Tuning a nanobody against an anti-sigma factor antagonist

The starting design is a 119-residue nanobody, and its target is an anti-sigma factor antagonist from an Armatimonadota bacterium. All structures here are computed, and every change in binding is a model's judgment of the interface, not a measurement.

Target: MNLRVEVDRDMPSPEMVIVRVEGEVDVYTSPRLKQEIVEQLNDGKTRIIVDLNSVEYLDSTALGVLIGGLKRARERGGDLQLICNNARILRIFEITGLTRIFQIHRSREEALAAPR

Starting nanobody: EVQLVESGGGVVQPGGSLRLSCAASGSDYRLDYMAWYRQAPGKQRELVALIVGDRTTFSADSVKGRFTISRVNAKDTVYLQMNSLRPEDTALYYCYMFYISRREEADYWGQGTLVTVSS

Co-folded model of the target and the binder:
């Protein structure tokens, strides 16, 4: 099992959370990430930031989890945003057009500085 | 080798409906990401709607509430139901497929099907 998910609640506002993901997100591990996103939404978090900077691998199943999380967050009037500075992972979002639907920050500092 | 064949385009009046189909041949059903894009004359190609698996969908804001993407599990076919069509929906509509696993990463484009919304 090559996935670790860490929740950081030390945020400027109570509805905000960073979900840090490390390792590989694939068909075997993506349910864990999905569960965490759903748990944060159920806990009242409406701005969920998924940090992918320590992700080594991300397949099509992982994209489904992120898109599903975004849809769930928006249904509650919130958002799901990403942190990613890994060129290989970013290219996946670029060629699939997902950079047009996700707000992607390069760092934690950038995400926390953004107005929303 | 995967081939994507779109169909269902045509000429329709404003307020009308069309249903586009995208049949994938040469795939083995492991391809999870499919989408519709469109390109109007003089504009960049833009994402219209996507589906991951058989239930996770997203639609661009410009078509939200009017267009619905769906997939039939028993077929390698993705549909785009287009309702309340407007002249600005006039474009060449392309089917797109993306797949990534540990051993391969590939994307495929169809040839496009033309949708014209005019009176």

Numbering runs sequentially along each chain, with no antibody scheme. The nanobody sits against a largely hydrophobic, helical face. Its CDR2 covers the target's Gly64, Ile67, Leu70 and Ile101, while Tyr33 in CDR1 and Phe98 in CDR3 meet the patch around the target's Thr96. Further along CDR3, Arg102 and Glu105 pair with opposite charges on the target. Each mutant is compared with the parent, meaning the best design so far.

1. F58Y is predicted to leave binding about the same. In CDR2, Phe58 rests on the target's Leu70 and Ile101. Tyrosine keeps Ile101, loses Leu70 and gains a hydrogen bond to the target's Arg74. The trade seems even, and the parent stays.

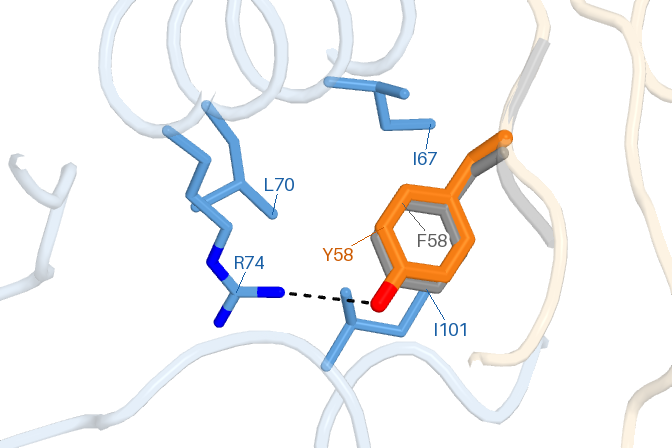
F58Y, with the old side chain in gray, the new one in orange and the target's Ile67, Leu70, Arg74 and Ile101 in blue. Dashes in these pictures mark polar contacts in a single prediction; only those that persist from model to model count as bonds in the text.

2. L50D/Y99D is predicted to impair binding severely, and the model cannot place the mutant with confidence. In the parent, Leu50 of CDR2 lies against the target's Ile67, while Tyr99 of CDR3 only grazes the target's Ser60. Burying a charge beside isoleucine is probably costly, but the effects of the two swaps cannot be separated.

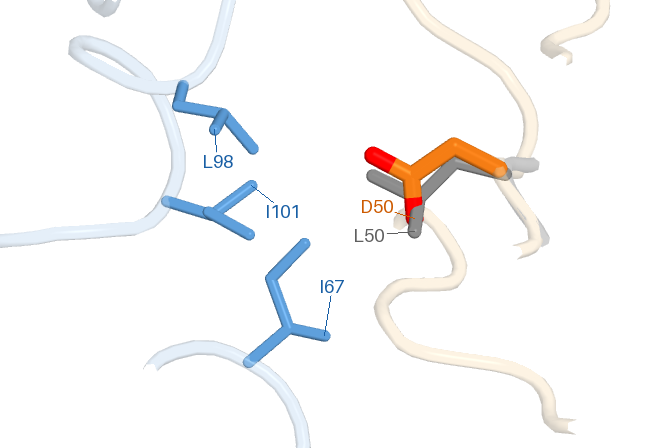
L50D laid onto the parent's pose, with the target's Ile67, Leu98 and Ile101.

3. F98Y makes little difference to predicted binding. Either ring sits against the target's Leu63, Ile92, Ile95 and Thr96. The added hydroxyl appears to fit without finding a partner, and the swap is not kept.

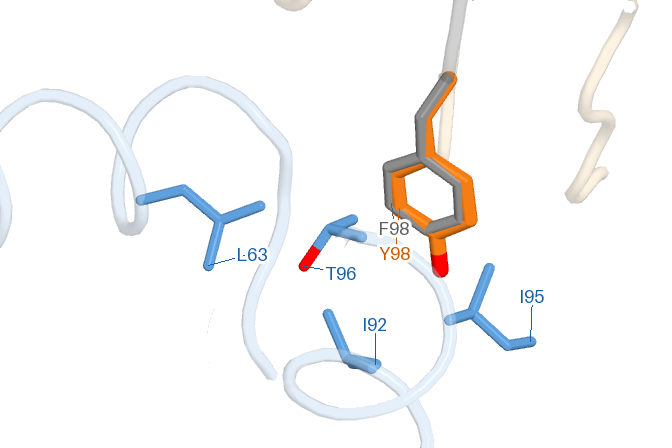
F98Y with the target's Leu63, Ile92, Ile95 and Thr96.

4. S101D is expected to bind much like the parent. This CDR3 position hydrogen-bonds to the target's Tyr57 through the backbone, before and after the swap. Such a bond needs no particular side chain, which may explain the tolerance. Serine stays.

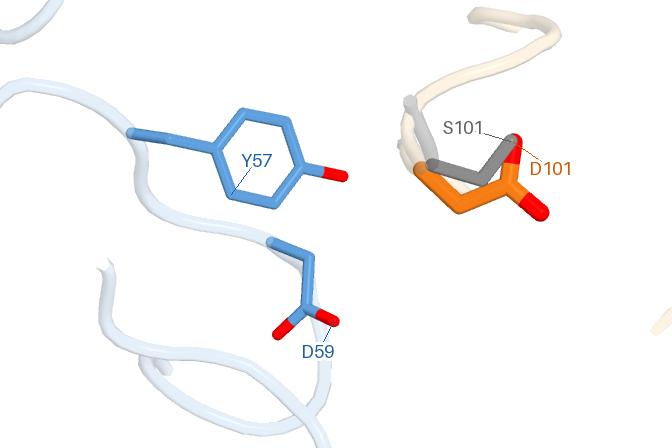
S101D beside the target's Tyr57 and Asp59.

5. Y33A is predicted to impair binding. Tyr33 lies against the target's Thr96 and Leu98 and hydrogen-bonds to the Thr96 backbone, whereas alanine makes no lasting contact. The binder's Phe58 also lets go of the target's Leu70, and Phe98 of the target's Ile92 and Ile95. A bulky residue here may help seat its neighbors.

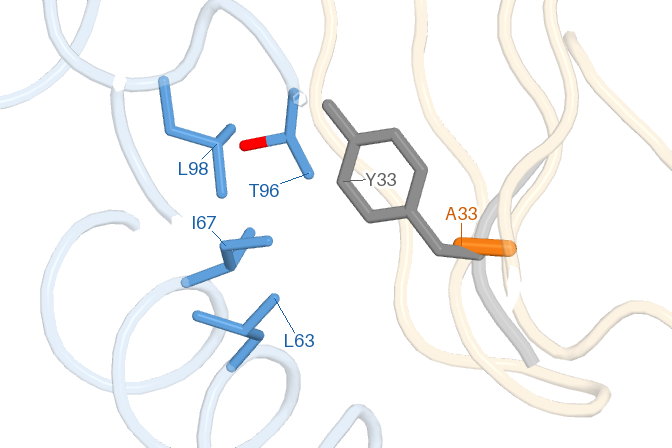
Y33A with the target's Leu63, Ile67, Thr96 and Leu98.

6. With Y33K, the model predicts sharply impaired binding. Lysine abandons the tyrosine's partners for the target's Ser60, and the binder's Phe98 again loses the target's Ile92 and Ile95. Length alone does not fill the role, likely because a charged tip suits this nonpolar patch poorly.

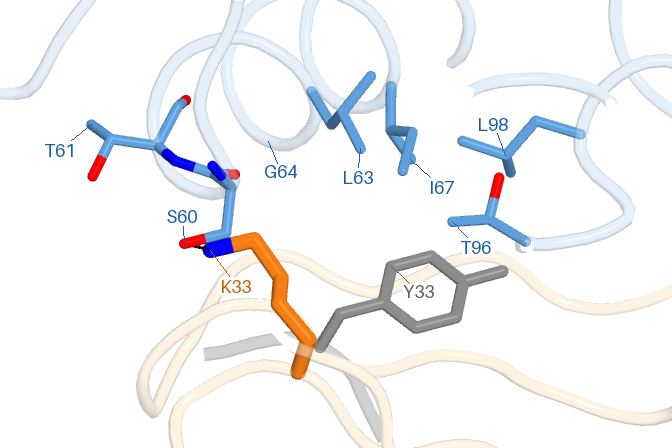
Y33K among target residues including Ser60, Leu63, Thr96 and Leu98.

7. R102I is predicted to impair binding. Arg102 forms salt bridges with Glu24 and Asp26 in a target loop. Isoleucine still leans on the target's Tyr57 and keeps the backbone hydrogen bond to it, so the missing charge pairing is the likely cost.

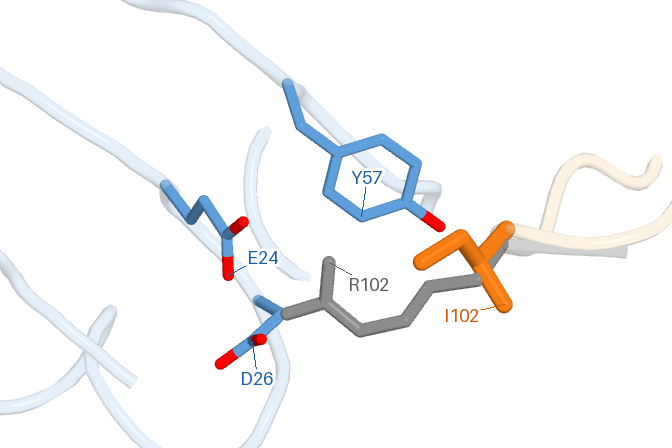
R102I with the target's Glu24, Asp26 and Tyr57.

8. Predicted binding is also impaired by L50F. The ring keeps leucine's contact with the target's Ile67 and reaches the target's Leu98 too. However, the binder's Tyr33 loses its own hold on Leu98, and Phe58 comes off the target's Leu70. The extra bulk seems to displace useful packing.

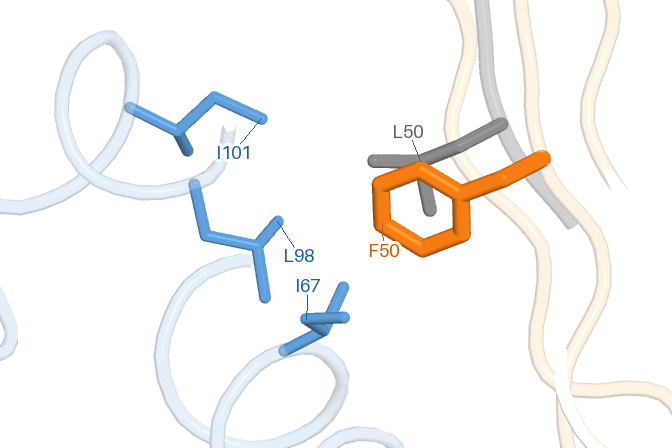
L50F with the target's Ile67, Leu98 and Ile101.

9. Y33L leaves predicted binding roughly unchanged. Leucine gives up the tyrosine's hydrogen bond and only brushes the target's Leu63, Ile67 and Leu98, while the binder's Leu31 gains a backbone hydrogen bond to the target's Ser60. A sizable hydrophobic side chain can apparently stand in for the ring, though Tyr33 remains in the parent.

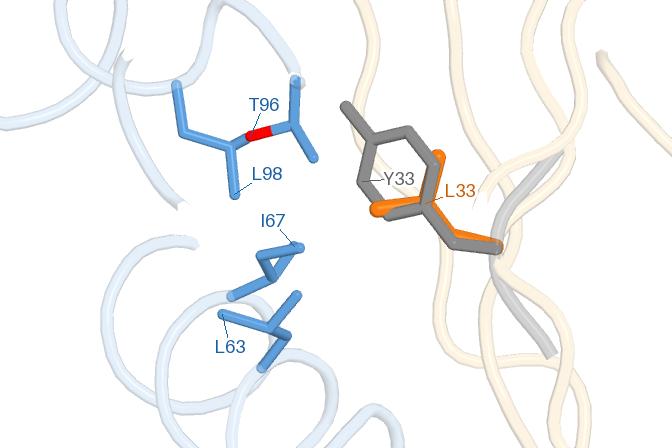
Y33L with the target's Leu63, Ile67, Thr96 and Leu98.

10. Y33R is predicted to impair binding badly. Like lysine, arginine leaves the target's Thr96 and Leu98 for Ser60, here adding a hydrogen bond. The binder's Phe98 again parts from the target's Ile92 and Ile95. The new polar contact seems a poor exchange for that packing.

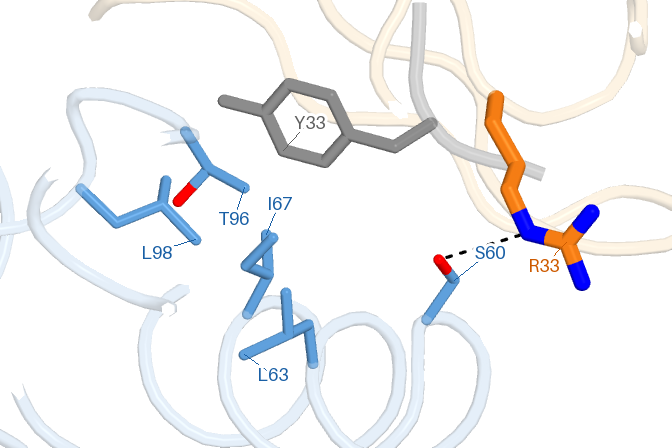
Y33R with the target's Ser60, Leu63, Ile67, Thr96 and Leu98.

11. L31F is predicted to improve binding, and the mutant becomes the parent. Neither side chain at this CDR1 position touches the target consistently, and the binder's Phe98 actually loses the target's Leu63. The contacts do not explain the gain, although an effect on loop shape is possible.

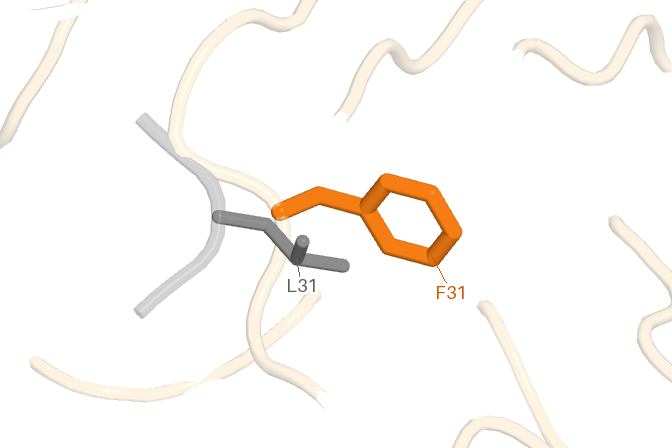
L31F, with no target residue near enough to be drawn.

12. R102T brings a steep drop in predicted binding. Threonine, like isoleucine, preserves the contacts with the target's Tyr57 but cannot form salt bridges to its Glu24 and Asp26. With a polar and a nonpolar replacement both falling short, arginine's long reach and positive charge look important.

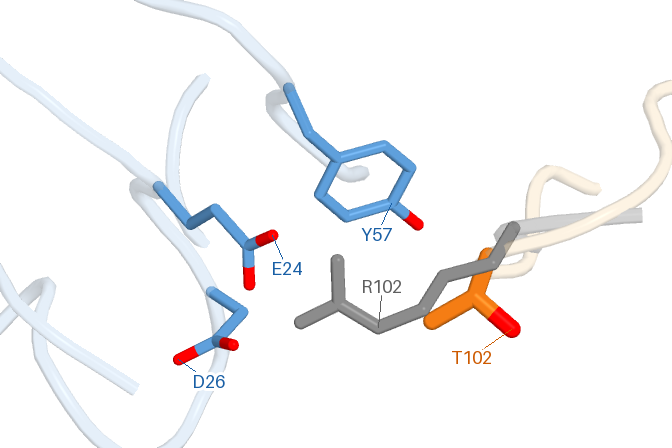
R102T with the target's Glu24, Asp26 and Tyr57.

13. L50W is predicted to impair binding greatly. Where leucine rests on the target's Ile67, tryptophan leaves the model without a reliable placement for the nanobody. Its new contacts are therefore unknown, but crowding would agree with the milder loss from phenylalanine.

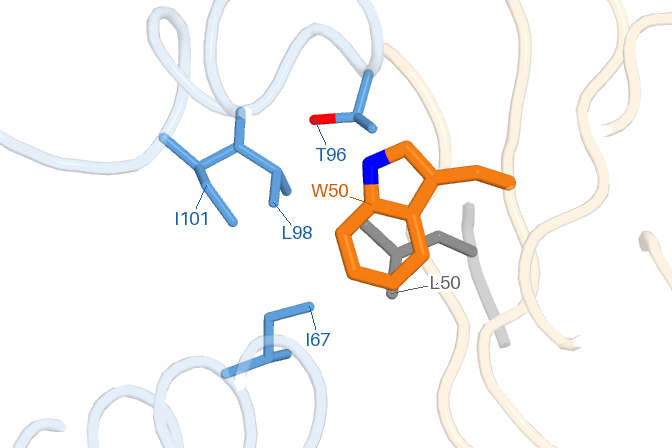
L50W with the target's Ile67, Thr96, Leu98 and Ile101.

14. For Y33T/D107E, the prediction is heavily impaired binding. Threonine loses the tyrosine's partners and just skims the target's Ser60, and the binder's Phe98 loses the target's Ile92. In CDR3, Glu107 settles against the target's Ile95, which aspartate hardly reached. The result fits the earlier pattern at position 33, though neither swap is tested alone.

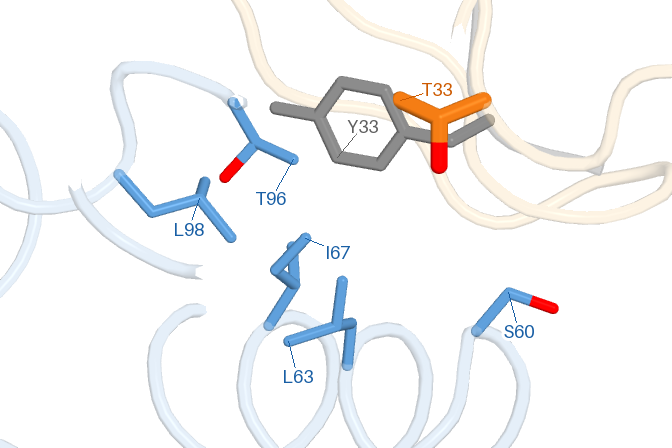
Y33T with the target's Ser60, Leu63, Ile67, Thr96 and Leu98.

15. F98L/I100E is predicted to impair binding. Phe98 lies against the target's Ile92, Ile95 and Thr96, while leucine only grazes the latter two. Nearby in CDR3, Glu100 keeps isoleucine's contact with the target's Ile92 but loses Asp59. Repulsion from that acidic target residue is plausible, but either swap could contribute.

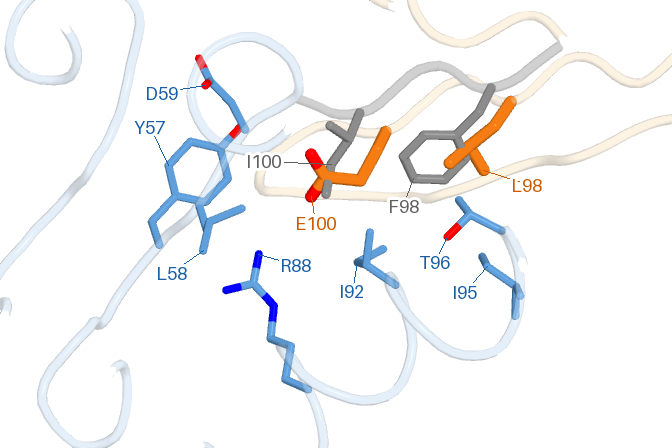
F98L/I100E with target residues including Tyr57, Asp59, Ile92, Ile95 and Thr96.

16. Y96W is expected to impair binding substantially. The binder's Tyr96, at the base of CDR3, touches the target's Thr96 and hydrogen-bonds to the backbone of the target's Ile95. Tryptophan touches both residues but drops the bond. Elsewhere, Tyr33 shifts toward the target's Ser60, Leu50 trades the target's Ile67 for Leu98, and Val52 leaves the target's Gly64. The larger ring appears to push the interface out of register.

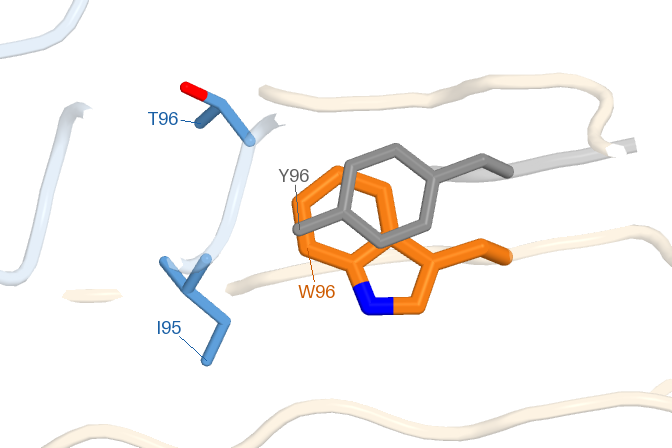
Y96W with the target's Ile95 and Thr96.

17. F58Y/F98L is predicted to improve binding and gives a new parent. Tyr58 keeps the target's Ile101, exchanges Leu70 for Ile67 and Lys71, and hydrogen-bonds to Arg74. Leu98 in the binder replaces the ring's firm packing with light touches on the target's Leu63, Ile95 and Thr96. The binder's Tyr37 gains packing on the target's Thr96, and Ile100 on the target's Tyr57. Meanwhile, the binder's Tyr33 and Tyr96 lose their hydrogen bonds to the target backbone, and Glu105 loses its salt bridge to the target's Arg91. The nanobody seems to settle differently. F58Y alone was neutral on an earlier parent and F98L is never tested alone, so credit goes to the pair.

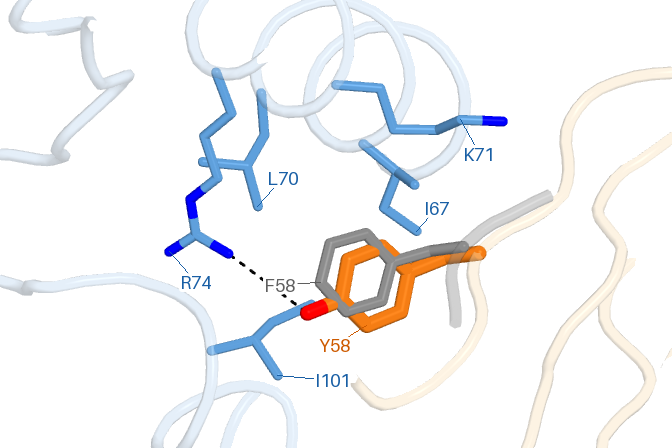
F58Y with the target's Ile67, Leu70, Lys71, Arg74 and Ile101.

18. L50Y is predicted to impair binding severely. With tyrosine replacing the leucine that meets the target's Ile67, the model finds no dependable arrangement for the complex. Every aromatic tried here does worse than leucine, suggesting that space is tight.

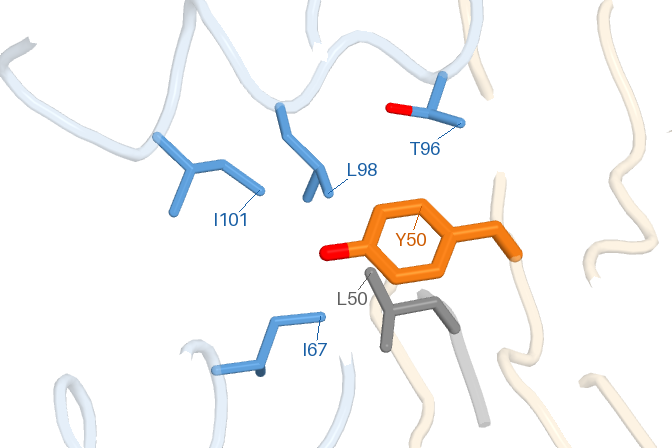
L50Y with the target's Ile67, Thr96, Leu98 and Ile101.

19. E105L is predicted to improve binding and is kept. In this parent, Glu105 has no salt bridge and only brushes the target's Ile92. Leucine nestles against the target's Arg91, Ile92 and Ile95, and the binder's Asp107 now meets Ile95 as well. Replacing an unpaired charge with a hydrophobic side chain probably makes better use of this helix.

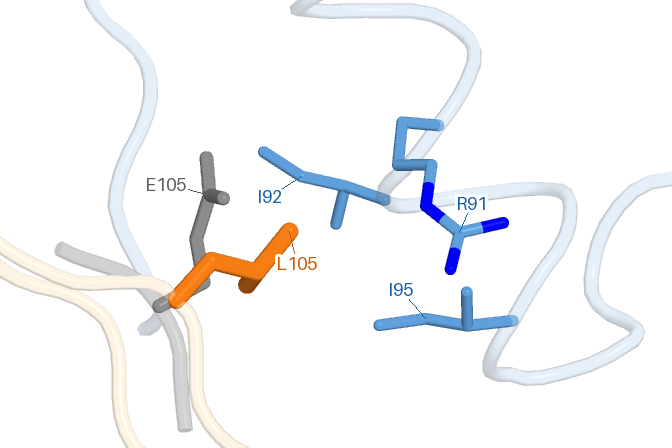
E105L with the target's Arg91, Ile92 and Ile95.

The best design overall carries L31F/F58Y/F98L/E105L. It is predicted to bind far better than the starting nanobody, and its interface is modelled with confidence.

Final nanobody: EVQLVESGGGVVQPGGSLRLSCAASGSDYRFDYMAWYRQAPGKQRELVALIVGDRTTYSADSVKGRFTISRVNAKDTVYLQMNSLRPEDTALYYCYMLYISRRELADYWGQGTLVTVSS

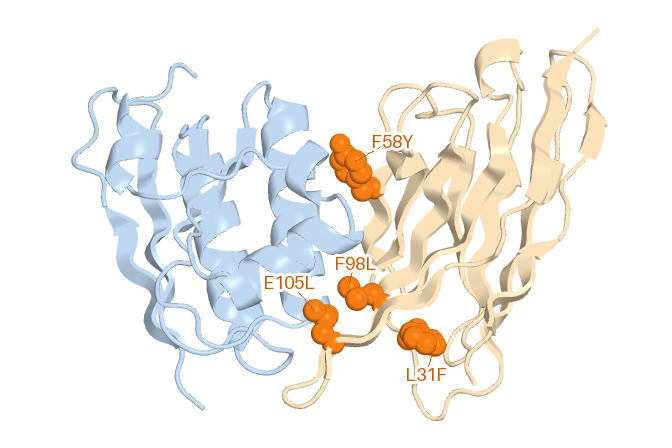
The final complex, with the target in pale blue, the binder in pale orange and the side chains that differ from the start as orange spheres.

For this target, the predictions favor well-fitted hydrophobic side chains on the helices and a positive charge at the acidic loop. Binder position 33 needs a sizable, mostly nonpolar residue, tyrosine or leucine, near the target's Leu63 and Thr96. Leucine suits position 50, against the target's Ile67, and position 105, against its Arg91, Ile92 and Ile95, at least once the salt bridge there is gone. Arginine at 102 supplies the pairing with the target's Glu24 and Asp26. The model also prefers Tyr58, reaching the target's Arg74, together with leucine at binder position 98, and it favors Phe31 for reasons the contacts do not reveal.

The swaps it disfavors are alanine or a positive charge at binder position 33, aromatic rings at 50, tryptophan at 96 and neutral replacements at 102. Acidic residues at 50, 99 or 100 and threonine at 33 also call for caution, though they appear only in double mutants. Throughout, a new contact is best judged together with what it costs the neighboring residues.